# Swap by swap: a minibinder for a DUF4406 protein

The target is a DUF4406 domain-containing protein from a viral metagenome.

Target sequence: MEKKEMEKGMKVVFIAGPYKAPTIYQTMWNIMEARRIALKYWALGYAVICPHSNSGLFDGGIREEPWYAGDQEFVRRSDIVVAMHGWRNSKGATAEIELAKELGKHIIFEKEEE

Starting binder: QTYREMLAEIRKELPGTENMSARQLFERLLEVAEEDSGAGKKLENDPTKMIEAFKKLAKKRPGLRNILNMMADMVAKLAQ

In silico complex, binder last:
């Protein structure tokens, strides 16, 4: 059963960016940066989908393809896709940005925090 | 409590970091934790020692306690 009704007037943002990295420190940095950006858009009044918050619960227990398919569906359902700094270094984020372009979604490219 | 406040606390507690980016600040914080632990080398490949280093430094530097405890918690979750 698909969702019957969405709350009106609130735009949905999807955060696209790197997650897994060769070291635990780099993965931690990616998650922290994603959370920073997510909070920024929540504070601006958007509903935010941040996959970095979800994947940590299912890591190692779910085949890779279901995660990609779920994130692709979230991109399709989002009004805006926000690309984290470094998104080009992530195959998943790159695919999400390419999908957003194909669908004509509004894309915001974030800069690294100074 | 906020991200900007965390960065400000790192800059306040660590000399010579006024012009560092957020990434550089956290990298510097990791370096300080490594130095304080006495390891003499990078800890990014040893999550247990990384957690110990963060918690040890958090006790010595109350201004960094919340940030370091958060980082230790994240490492613990990622190492499982």
């Amino acid at each position: 059963m698909e969702k019957k009704e969405m709350e009106k007037g609130m735009k949905v943002v999807f955060i696209a960016g790197p997650y897994k990295a060769p070291t635990i420190y780099q993965t931690m940095w990616n998650i922290m940066e994603a959370r920073r950006i997510a909070l920024k858009y929540w504070a601006l009044g958007y509903a935010v989908i941040c996959p970095h918050s979800n994947s940590g619960l299912f890591d190692g227990g779910i085949r890779e393809e279901p995660w990609y398919a779920g994130d692709q569906e979230f991109v399709r359902r989002s009004d805006i896709v926000v690309a984290m700094h470094g998104w080009r270094n992530s195959k998943g984020a790159t695919a999400e940005i390419e999908l957003a372009k194909e669908l004509g979604k509004h894309i915001i490219f974030e800069k690294e925090e100074e | 409590q906020t991200y900007r406040e965390m960065l400000a606390e790192i800059r306040k507690e660590l000399p010579g970091t006024e012009n560092m980016s957020a990434r550089q600040l956290f990298e510097r914080l990791l370096e300080v934790a490594e130095e304080d632990s006495g390891a003499g080398k990078k800890l990014e490949n040893d999550p247990t020692k990384m957690i110990e280093a963060f918690k040890k430094l958090a006790k010595k530097r109350p201004g960094l306690r919340n940030i370091l405890n958060m980082m230790a918690d994240m490492v613990a979750k990622l190492a499982q």

Every structure here is computed rather than measured, as is every judgment of whether a swap strengthens, weakens or preserves binding.

## Round 1: R4K

What happens to affinity when R4K is introduced into the binder?

Result: Predicted affinity holds steady. In helix 1, arginine only grazes the target's E113, and lysine makes no lasting contact, suggesting a peripheral position. The starting design remains the running best.

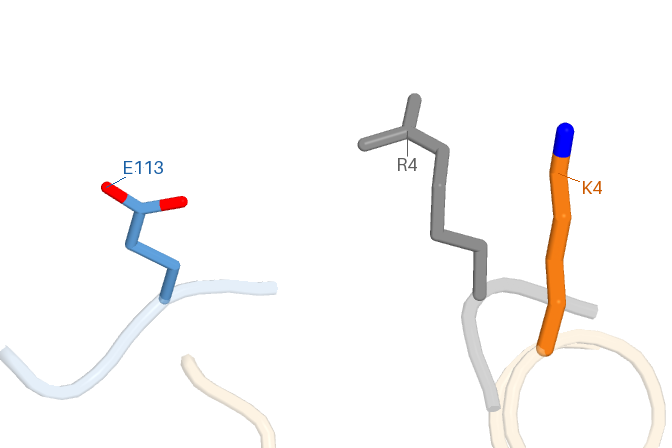
R4K near target E113, with the old side chain gray, the new one orange and target residues blue. Dashes in these pictures mark polar contacts in a single prediction; the text goes by what most predictions agree on, which may be fewer bonds.

## Round 2: L30Y

If L30Y were made, would binding suffer?

Result: No, it is expected to stay about level. Leucine and tyrosine both rest against the target's Y25 from helix 2, though the binder's M50 loses touch with that ring. The swap is not kept.

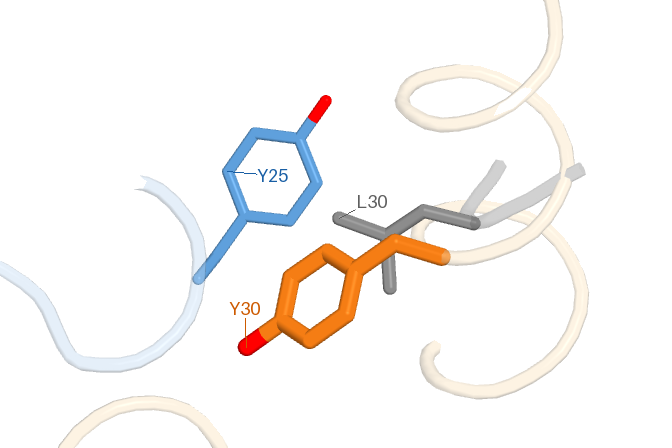
L30Y beside target Y25.

## Round 3: A22N, F26A and M50Y

Do A22N, F26A and M50Y together impair binding?

Result: Yes, predicted binding is severely impaired, and the variant cannot be placed reliably. Originally, A22 meets the target's E113, F26 covers W29 and M32, and M50 touches Y25. Removing the phenyl ring plausibly hurts, but these swaps cannot be judged separately.

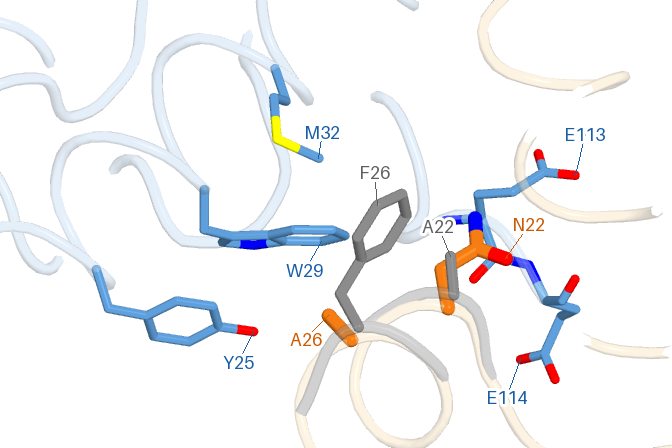
A22N and F26A laid onto the earlier pose, near target Y25, W29, M32 and E113.

## Round 4: Y3W

What does Y3W do to affinity?

Result: Predicted affinity rises. Tyrosine in helix 1 lies against the target's R36 and E113. Tryptophan keeps both and also reaches W29 and M32, so its larger ring probably covers more of this nonpolar patch. Y3W joins the running best.

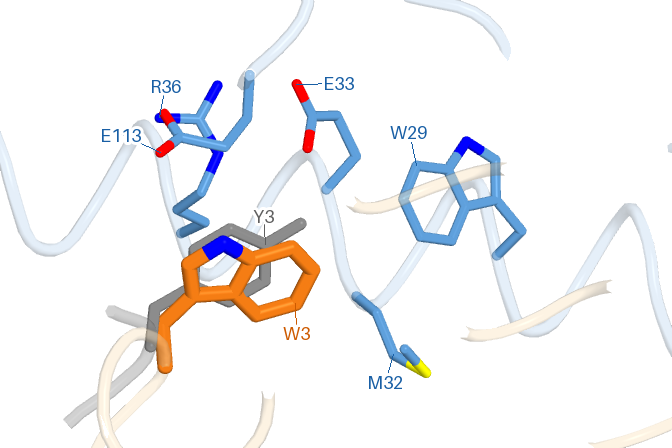
Y3W among target W29, M32, R36 and E113.

## Round 5: L78W

Would binding suffer with L78W?

Result: Yes, modelled binding weakens. Leucine in helix 4 nestles among the target's I24, T27, M28 and I31. Tryptophan reaches K20 but gives up M28 and I31, suggesting it is too bulky for this spot. Leucine stays.

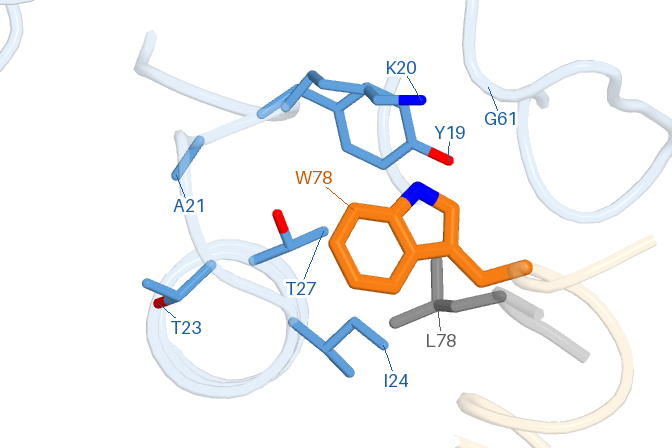
L78W near target K20, I24 and T27.

## Round 6: R23D

Does R23D impair binding?

Result: Yes, the prediction is far worse, with no trustworthy bound arrangement. The helix 2 arginine hydrogen-bonds to the target's Q26, lies against W29 and forms a salt bridge with E112. Aspartate is probably too short to substitute, and its charge would repel E112.

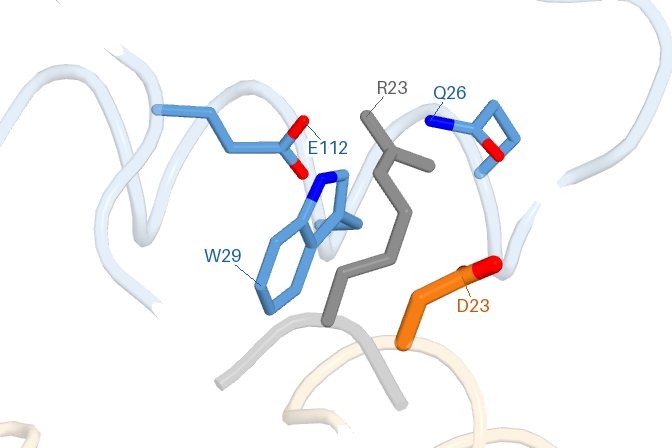
R23D with target Q26, W29 and E112.

## Round 7: A22I and N45V

What happens to affinity with A22I and N45V?

Result: Computed affinity falls. Isoleucine presses on the target's W29, R36 and E113 where alanine made little contact, while valine in the loop loosens asparagine's hold on T23. The binder's R23 also loses its salt bridge. Either swap could be responsible, and neither is kept.

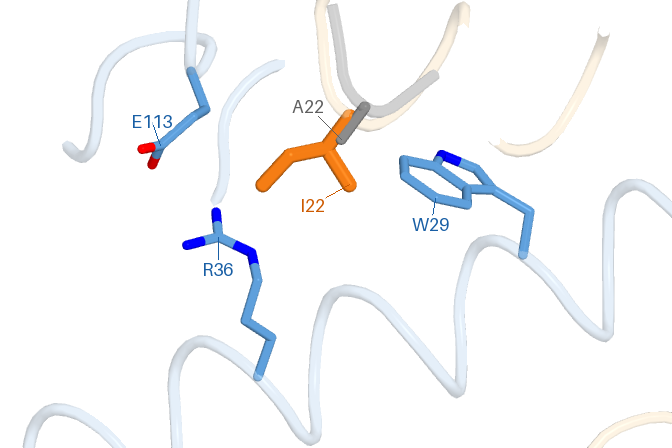
A22I beside target W29, R36 and E113.

## Round 8: R23F

If R23F were made, would binding suffer?

Result: Yes, predicted binding suffers badly. Phenylalanine still touches the target's W29 but cannot bond to Q26 or E112, and the binder's E44 and N45 lose contacts too. Packing alone seems unable to replace arginine's long, polar reach.

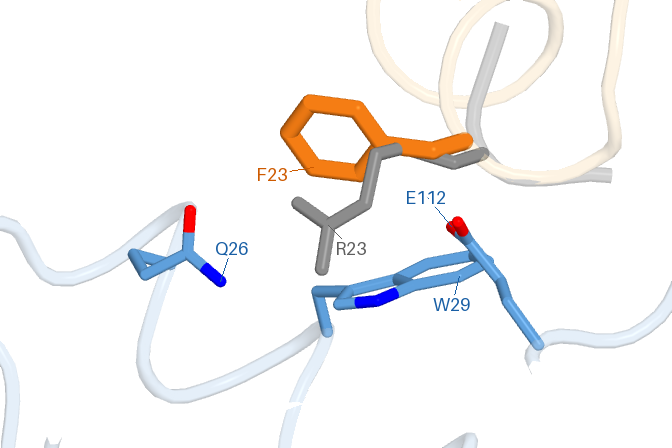
R23F with target Q26, W29 and E112.

## Round 9: F26H

Does F26H impair binding?

Result: Yes, in the model it does. Histidine retains phenylalanine's contacts with the target's W29 and M32 and adds M28. Even so, a smaller, more polar ring probably suits this greasy surface less well. Phenylalanine stays.

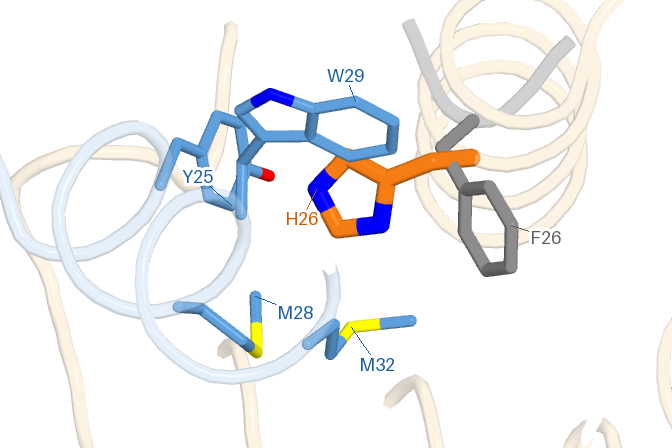
F26H against target M28, W29 and M32.

## Round 10: E44D and P47F

How does affinity respond to E44D and P47F?

Result: Predicted affinity rises. The loop glutamate touches the target's T23 and bonds to I24 through its backbone. The shorter aspartate hydrogen-bonds to the backbone of both I24 and Y25, an arrangement well suited to capping a helix. In helix 3, phenylalanine takes over proline's contact with I24. Both swaps enter the running best, with their separate contributions unknown.

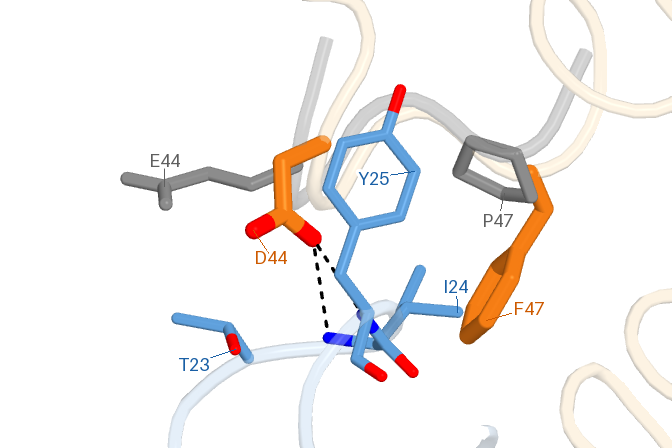
E44D and P47F near target T23, I24 and Y25.

## Round 11: L30K

Would L30K make binding suffer?

Result: Yes, binding is expected to weaken. Lysine touches the target's Y25 as leucine does, but the binder's E34 loses its hydrogen bond to that tyrosine and F26 slips off M28. Other contacts form, leaving the cause uncertain. The running best is unchanged.

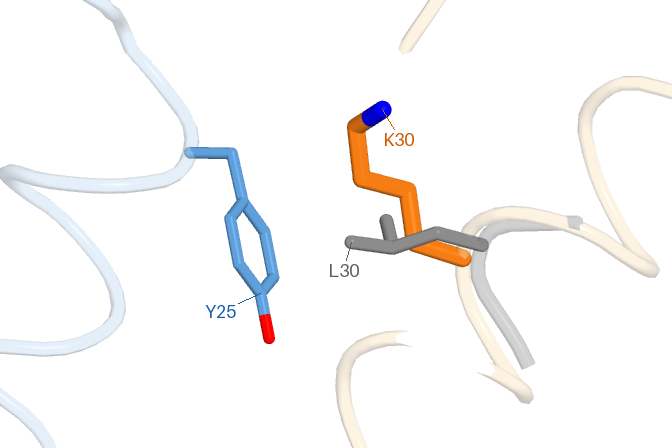
L30K beside target Y25.

## Round 12: L7I and L30M

Do L7I and L30M impair binding?

Result: Yes, predicted binding drops. Position 7 in helix 1 loses a faint contact with the target's E113, while methionine stays on Y25. The binder's D44 loses both hydrogen bonds to the target backbone, which may explain the decline. Neither swap is kept.

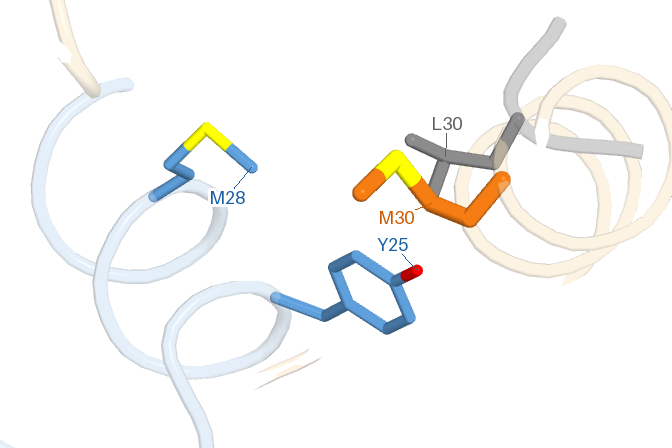
L30M near target Y25 and M28.

## Round 13: A22R

What happens to affinity when A22R is introduced?

Result: Computed affinity rises. Alanine sits by the target's E113 and shares a backbone hydrogen bond with E114. Arginine instead forms a salt bridge with E33 and leans on R36. That pairing apparently outweighs both the like charge of R36 and the loss of the bridge from binder R23 to target E112. A22R joins the running best.

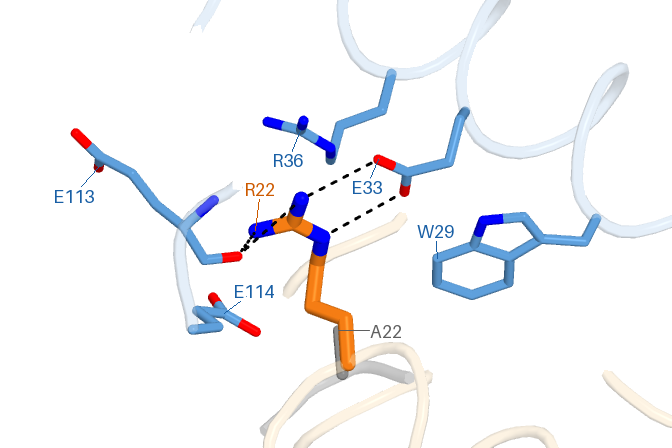
A22R among target E33, R36, E113 and E114.

## Round 14: F26V

If F26V were made, would binding suffer?

Result: Yes, predicted binding falls steeply. Phenylalanine now spans the target's Y25, M28, W29 and M32, whereas valine misses both methionines. A nonpolar side chain seems to need enough size here as well, so phenylalanine stays.

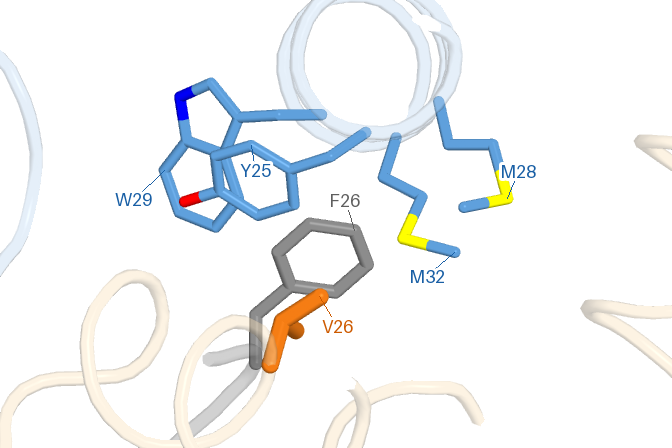
F26V with target Y25, M28, W29 and M32.

## Round 15: R22A, D44E and M74A

Do R22A, D44E and M74A impair binding?

Result: Yes, the modelled loss is large. The two reversions remove the salt bridge to the target's E33 and the hydrogen bonds to T23, I24 and Y25. In helix 4, methionine covers the target's M28, I31 and M32, but alanine reaches only I31. All three may contribute, and none is kept.

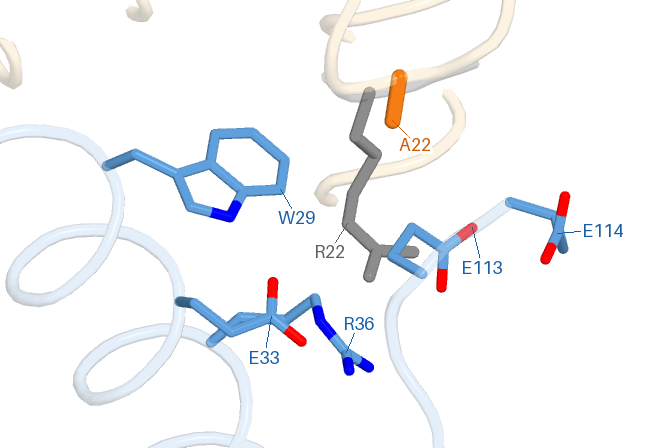
R22A near target W29, E33, R36 and E114.

## Round 16: R22W and R23Y

What do R22W and R23Y do to affinity?

Result: Predicted affinity plunges, and no convincing complex emerges. The arginines provide a salt bridge to the target's E33 and a hydrogen bond to Q26. Two bulky, uncharged rings are probably a poor match for this acidic neighborhood, so both arginines stay.

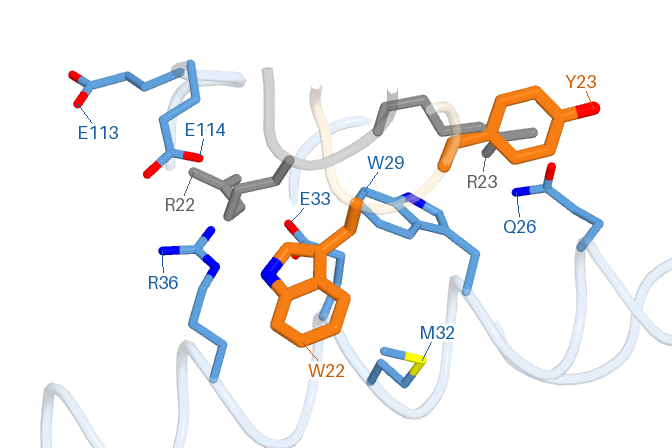
R22W and R23Y laid onto the earlier pose, near target Q26, W29, E33 and R36.

## Round 17: N45S

Would binding suffer with N45S?

Result: Yes, it is predicted to weaken. The loop asparagine rests on the target's I24 and hydrogen-bonds to its backbone. Serine, probably too short, only brushes I24, and the binder's D44 loses its bond to target T23. Asparagine stays.

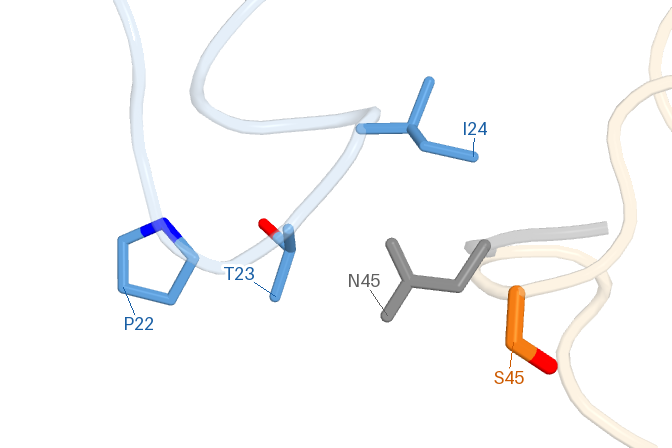
N45S near target T23 and I24.

## Round 18: L30K, F47P and M74I

Do L30K, F47P and M74I impair binding?

Result: No, predicted binding improves. Lysine keeps contact with the target's Y25, and the restored proline with I24. Isoleucine holds methionine's contacts with M28, I31 and M32 and adds R35, while the binder's R23 regains its bridge to E112. Since L30K alone did worse in round 11, M74I is a tempting explanation, but its effect is not isolated. All three enter the running best.

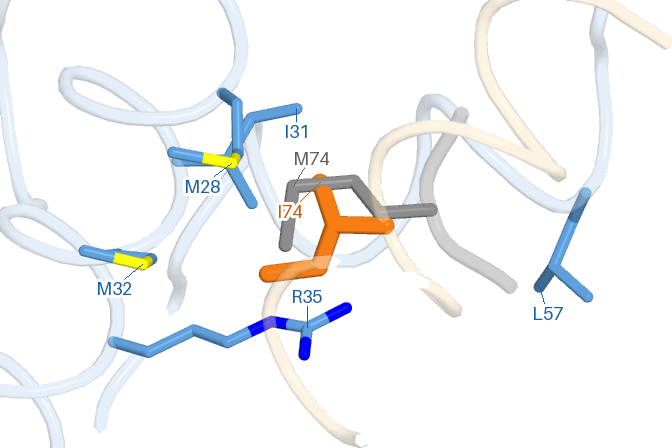
M74I against target M28, I31, M32 and R35.

## What this target wants

The round 18 design is the best overall, with a confidently modelled interface and far better predicted binding than the start. It carries Y3W, A22R, L30K, E44D and M74I.

Final binder: QTWREMLAEIRKELPGTENMSRRQLFERLKEVAEEDSGAGKKLDNDPTKMIEAFKKLAKKRPGLRNILNMMADIVAKLAQ

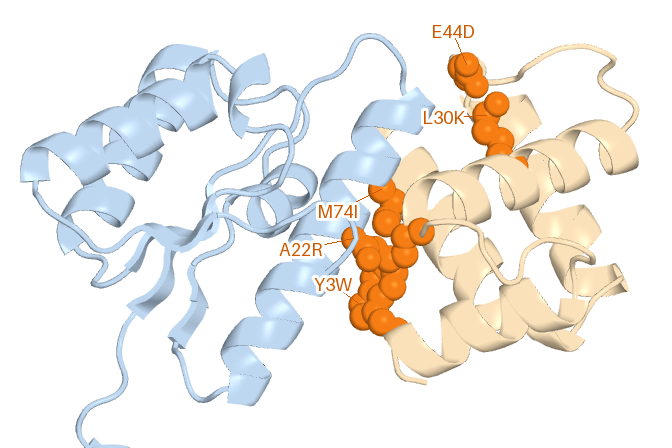
The final complex, with the target pale blue, the binder pale orange and side chains that differ from the start as orange spheres.

The predictions favor broad nonpolar coverage of the target's helical face from I24 to M32. On the binder, that means large aromatics at 3 and 26, and aliphatic side chains at 74 and 78, supported by M71 and V75.

They also favor polar anchors on either side. Binder arginines 22 and 23 pair with the target's E33, E113 and E112, while the short polar side chains D44 and N45 suit the exposed backbone around target I24 and Y25. Position 47 accommodates proline or phenylalanine, and the preference at 30 seems to depend on accompanying swaps.

The predictions argue against an acid or a phenyl ring at binder position 23, a smaller or more polar residue at 26, serine at 45 and tryptophan at 78.